Designing a minibinder for an Actinomadura DUF4304 protein

The target was a DUF4304 domain-containing protein from Actinomadura.

Target sequence: MTRTQTGVEVRKAQLNDAAPRSQARLPSGLVRLDEELRRLGWATSPRFGDSLPSLLVYCAQTPHFGETVTVRPGTRPGQWWYVASGGERLADYPDAALAAARLTSTLLPWVRAALGHPPSPSQPLTIFELRRRLPDVPCWWGHRTREWWAMVGEGDDFRLVHAATVDDLARAIATAQQRHR

Starting binder: MVTAEELIRRIRERAYRHGPLSAEKRYRLAILEIIVRQEARRQGGGLSSPEVRRYLAVAEDIIED

Structure prediction before any mutation:
Amino acid sequence: MTRTQTGVEVRKAQLNDAAPRSQARLPSGLVRLDEELRRLGWATSPRFGDSLPSLLVYCAQTPHFGETVTVRPGTRPGQWWYVASGGERLADYPDAALAAARLTSTLLPWVRAALGHPPSPSQPLTIFELRRRLPDVPCWWGHRTREWWAMVGEGDDFRLVHAATVDDLARAIATAQQRHR
Amino acid sequence: MVTAEELIRRIRERAYRHGPLSAEKRYRLAILEIIVRQEARRQGGGLSSPEVRRYLAVAEDIIED
């Protein structure tokens, strides 16, 4: 090894030991989200240097279907959220595992359709599919409650239902609709 | 115990502090007020502290959505 002092042996400890999570430009939560998404089999493309750091998520076999995720401030001091490009709030920062699970639930039906695979009966229902099936039932993710919510009814007789997952919300909606008979 | 009307007053105050709301948000808040009145009647005119906190959190989620 003829290490020139300029070439090989000089790894600045500061370059290799960058202060973790000290800068808001690239929240460490996007790094954790990237790790979770790759663990689940998604491809990602980190985007840095733009006005808002973001993570592009897609299936390598169908790169036309993807989602861009950012970390945005919430409404309370110190609160942050993972947010999809369509405005959907995925999870409270820094819960990257939940954000990745919700991205998967959102993207997988579109990817499977693009690959020619029919929806599996065991595949989790997405919020897109639920809203298409029930366009007159308001449903949303509650960032403070960390649950899915829906309002079921008509006139002056409504039920407020909630669930941890879209599948469970769909079941709660169906149950509430039966009580109107 | 908090009455339905007191909880509704708190919801409306939070909505007012936020500023103008879309028609969809106003519709959801109107439905929430119906639900609050229904539940208070079912429980004999009032709501427990955990229920009040839950309805306020739901209202804030609607407002901030």

Every structure here was predicted, and every verdict on binding was computed from those models rather than measured.

We began by changing the binder's glutamine 38 to isoleucine and aspartate 61 to glutamate. Predicted binding was sharply reduced. Gln38, on the second helix, had hydrogen-bonded to the backbone of target Phe158, while Asp61, on the third, had bonded to the backbone of target His143 and Arg144. Isoleucine has no polar side chain and glutamate may overreach, but the complex could not be modelled reliably. We kept the starting binder as the working design.

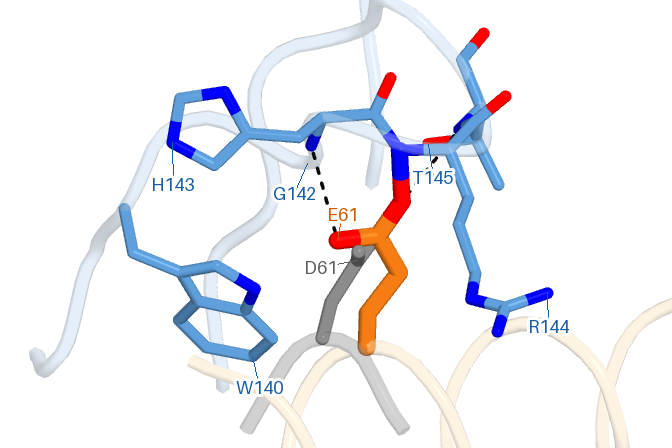
Aspartate 61 to glutamate near target Gly142 to Thr145, with the old side chain gray, the new one orange and target residues blue. Throughout, dashed lines are the polar contacts of just the one model drawn; the description keeps to bonds found in a majority of the models.

Next came isoleucine 31 to alanine with glutamine 38 to glutamate. The calculation disfavored this pair and left its placement uncertain. Ile31 had rested against the target's Met151 and Phe158, a hydrophobic surface that alanine would cover poorly. Glutamate would also put a negative charge near target Asp156 and Asp157.

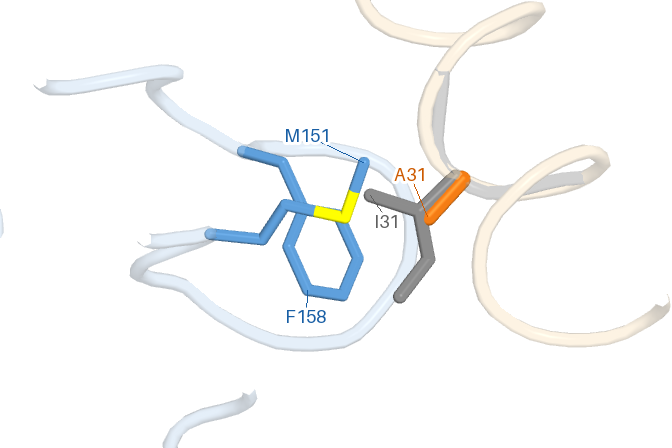
Isoleucine 31 to alanine, overlaid on the earlier pose beside target Met151 and Phe158.

Isoleucine 31 to tyrosine, together with glutamate 64 to tryptophan, was predicted to be very damaging. No dependable complex emerged. Tyrosine may have crowded the space Ile31 filled, and tryptophan could not replace Glu64's salt bridge to target Arg144.

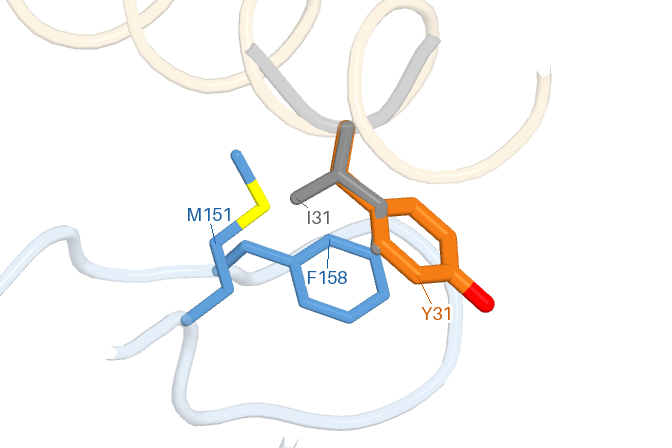
Isoleucine 31 to tyrosine beside target Met151 and Phe158.

We then changed isoleucine 31 to phenylalanine and leucine 32 to phenylalanine, and predicted binding was greatly reduced. Leu32 had only grazed the target's Met151 and Leu160. Two adjacent rings may have been too bulky, although without a trustworthy model we could blame neither individually.

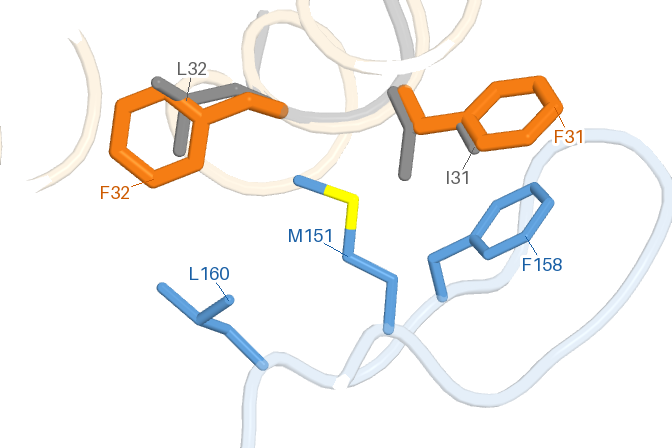
Isoleucine 31 and leucine 32, each to phenylalanine, overlaid on the earlier pose near target Met151, Phe158 and Leu160.

Arginine 28 to methionine with valine 58 to isoleucine was expected to enhance affinity. Met28 kept arginine's packing against target Trp140 and Met151 and added Pro138, and an uncharged, flexible side chain plausibly suited that nonpolar patch. On the third helix, Ile58 still met target Trp149 but lost valine's contact with Leu160. Both mutations entered the working design.

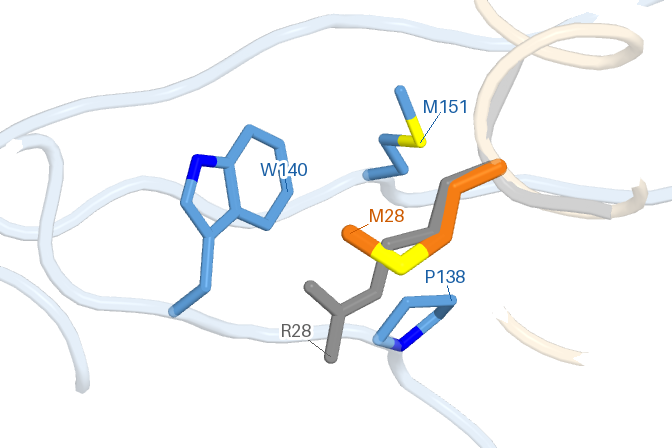
Arginine 28 to methionine by target Pro138, Trp140 and Met151, with the old binder overlaid on the new pose.

Changing alanine 57 to glutamine and isoleucine 58 to tyrosine was strongly disfavored by the calculation. Ala57 had sat against target Arg144, and Ile58 against Trp149. The new arrangement was uncertain, but tyrosine may have been too large for a spot that had accommodated valine and isoleucine.

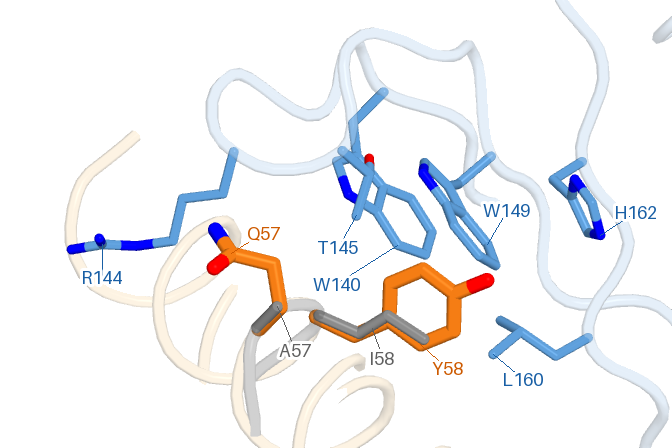
Isoleucine 58 to tyrosine and alanine 57 to glutamine, overlaid on the earlier pose near target Arg144 and Trp149.

The next design combined glutamine 38 to arginine, glutamate 64 to aspartate and aspartate 65 to alanine. Predicted binding was improved. Arg38 retained the hydrogen bond to target Phe158's backbone and also reached that of Asp156, as a long hydrogen-bond donor can. Asp64 preserved the salt bridge to target Arg144, while the terminal Ala65 traded a hydrogen bond with His143 for packing on Trp140. Elsewhere, binder Asp61 gained a bond to target Thr145's backbone, and binder Ile34 lost touch with Phe158. We carried all three mutations forward, unable to divide the credit.

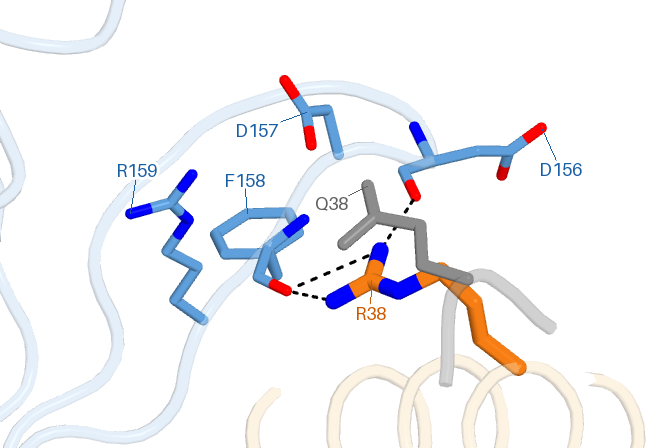
Glutamine 38 to arginine alongside target Asp156 to Arg159.

Leucine 32 to isoleucine with aspartate 61 to leucine was expected to reduce affinity severely. By now Asp61 was hydrogen-bonded along the target's His143 to Thr145 loop and formed a salt bridge with Arg144. Leucine's side chain can do neither, which seemed a likelier cause than the modest change at position 32, though the model was too uncertain to tell.

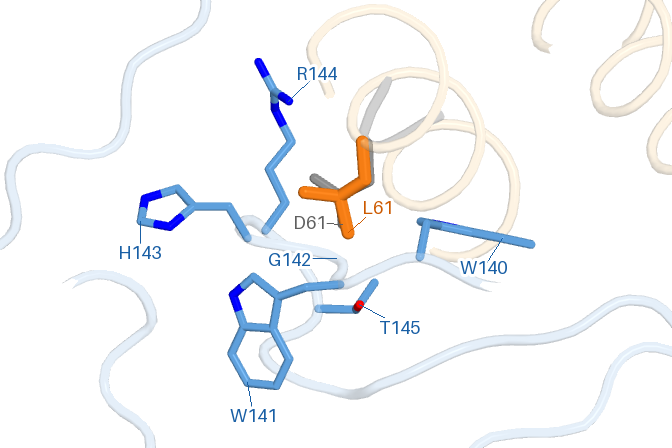
Aspartate 61 to leucine, overlaid on the earlier pose beside target Trp140 to Thr145.

With arginine 9 to glutamate, isoleucine 34 to arginine and arginine 54 to histidine, predicted binding was essentially unchanged. Position 9, on the first helix, made no lasting target contact either way. Arg34 exchanged packing on target Asp156 for a hydrogen bond to Gly155's backbone. His54 stayed against target Trp149 but lacked arginine's salt bridge to Glu147. Gains and losses may have cancelled, and the working design stayed as it was.

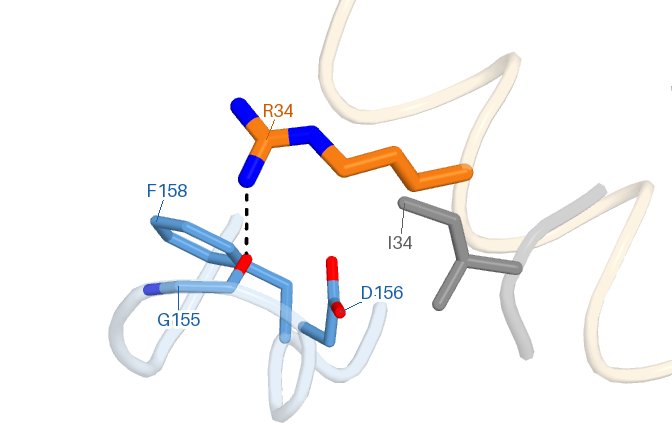
Isoleucine 34 to arginine near target Gly155, Asp156 and Phe158.

We tried leucine 32 to asparagine, alanine 57 to glutamate and glutamate 60 to arginine. The combination was predicted to be highly damaging, and the binder found no convincing placement. Glu60 had packed against target Arg144 and paired with its charge, so an arginine there might be repelled. Asparagine, a poor helix former, could also have unsettled the second helix.

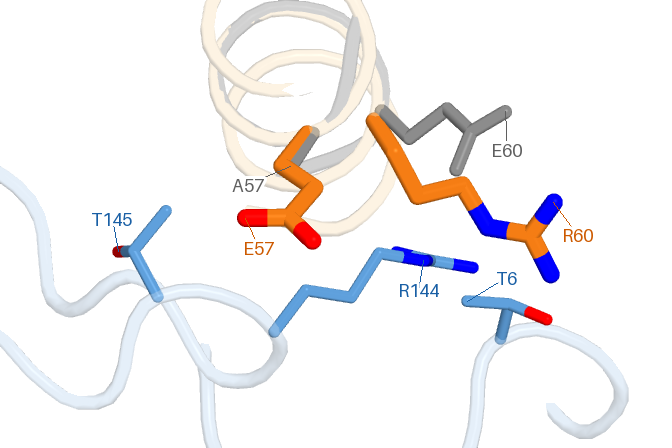
Glutamate 60 to arginine and alanine 57 to glutamate, overlaid on the earlier pose near target Arg144 and Thr145.

For arginine 38 to isoleucine with alanine 57 to glycine, predicted binding was reduced. Ile38 merely brushed target Asp156 to Phe158, where arginine had bonded to the backbone. Gly57 kept only a faint contact with target Arg144, and binder Asp61 lost its bond to Thr145's backbone. The missing hydrogen bonds, and perhaps glycine's flexibility, could explain the result.

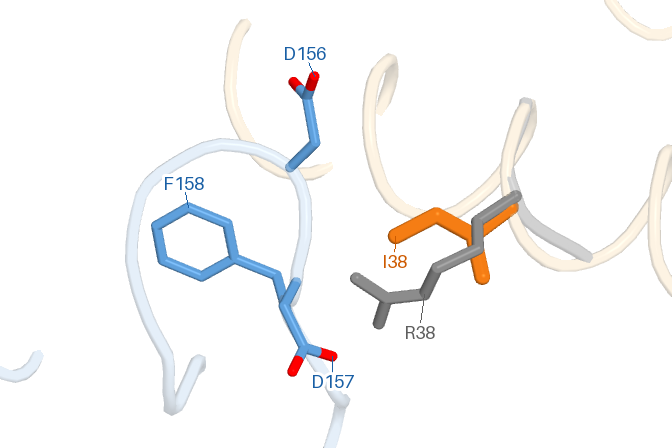
Arginine 38 to isoleucine by target Asp156 to Phe158, with the old binder overlaid on the new pose.

Arginine 14 to glutamate and glutamate 60 to leucine came next, and the calculation favored them. Position 14 had no consistent target contact before or after. Leu60 gave up the salt bridge to target Arg144 but kept the packing and the hydrogen bond from its own backbone. Leucine may suit the aliphatic stem of that arginine, though the binder also shifted, and the contacts did not fully explain the gain. This became the working design.

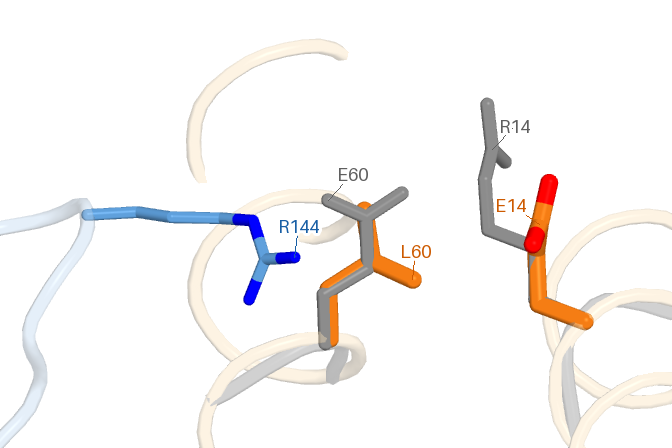
Glutamate 60 to leucine and arginine 14 to glutamate, shown with target Arg144 and the old binder overlaid on the new pose.

Aspartate 64 to valine with alanine 65 to threonine was expected to reduce affinity substantially. Val64 lost the salt bridge to target Arg144 and found no replacement. Position 65 left target Trp140, and in a shifted complex its backbone bonded to the target's own Arg38. That new bond apparently did not make up for the losses.

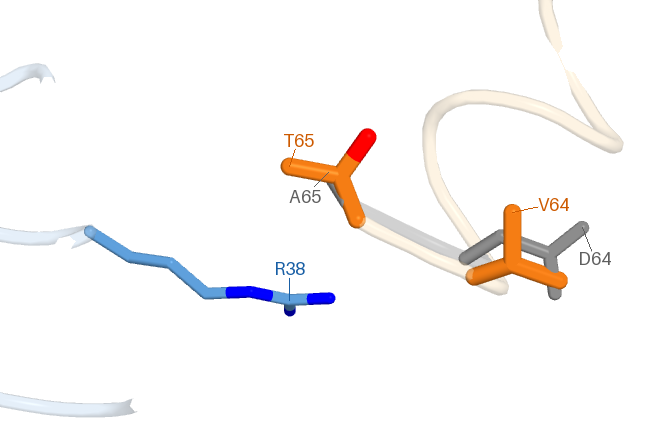
Alanine 65 to threonine and aspartate 64 to valine, shown with target Arg38 and the old binder overlaid on the new pose.

Isoleucine 35 to methionine with arginine 41 to lysine was heavily disfavored by the calculation. Met35 kept isoleucine's contacts with target Phe158 and Leu160 and added Arg159, while position 41 stayed uninvolved. But the binder moved, and its Ile34 and Arg38 both lost their hold on target Asp156. The longer side chain may have displaced the helix.

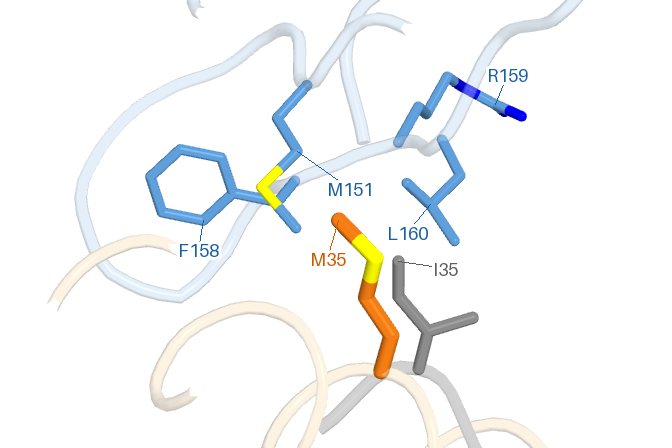
Isoleucine 35 to methionine among target Met151, Phe158, Arg159 and Leu160.

Glutamate 24 to serine with alanine 57 to isoleucine was predicted to be advantageous. Neither residue at position 24 engaged the target steadily. Ala57 had by then only skimmed target Arg144 and Thr145, whereas Ile57 packed against Arg144, plausibly adding nonpolar cover alongside binder Leu60. We kept both mutations.

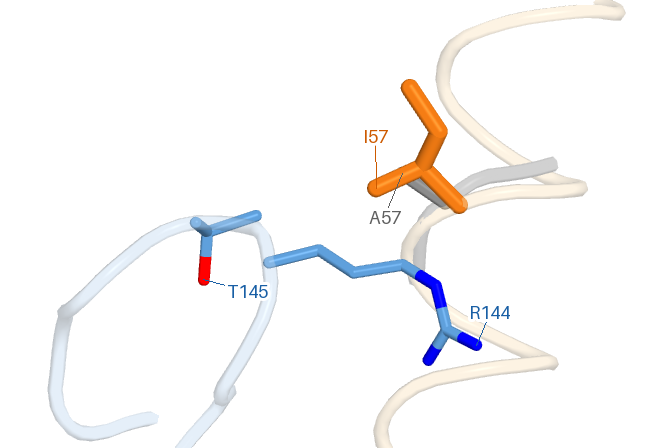
Alanine 57 to isoleucine beside target Arg144 and Thr145.

That design was the best overall, with a confidently modelled interface and predicted binding greatly improved over the start. It carried Glu14, Ser24, Met28, Arg38, Ile57, Ile58, Leu60, Asp64 and Ala65.

Final binder: MVTAEELIRRIREEAYRHGPLSASKRYMLAILEIIVRREARRQGGGLSSPEVRRYLIIALDIIDA

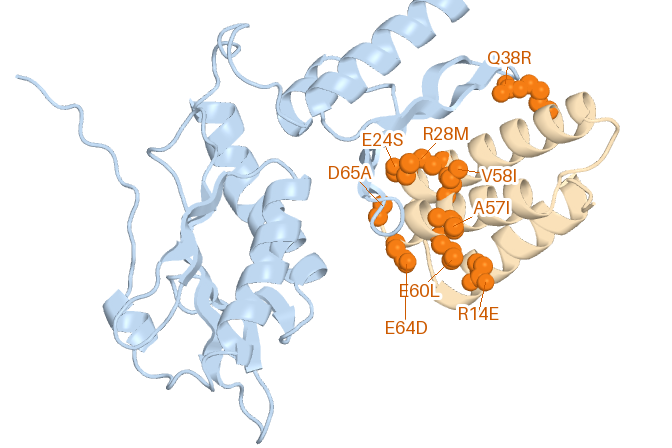
The final complex, with the target pale blue, the binder pale orange and side chains that differ from the start as orange spheres.

So what did this target want? The predictions favored moderately sized nonpolar side chains against its strands: binder Met28 on Trp140 and Met151, Ile31 and Ile35 around Phe158, Ile58 on Trp149, and Ile62 and Ala65 on Trp140. They favored a long hydrogen-bond donor at binder position 38 for the exposed backbone of target Asp156 and Phe158. Around target Arg144 they favored a division of labor, with binder Ile57 and Leu60 providing packing, Asp61 and Asp64 meeting the charge, and Asp61 also bonding to the loop's backbone.

Because mutations always came in groups, the cautions are inferences too. The predictions argued against aromatic rings at binder positions 31 and 58, alanine at 31, methionine at 35, isoleucine or glutamate at 38, a positive charge at 60, any replacement of Asp61 that we tried, and giving up the acid at 64.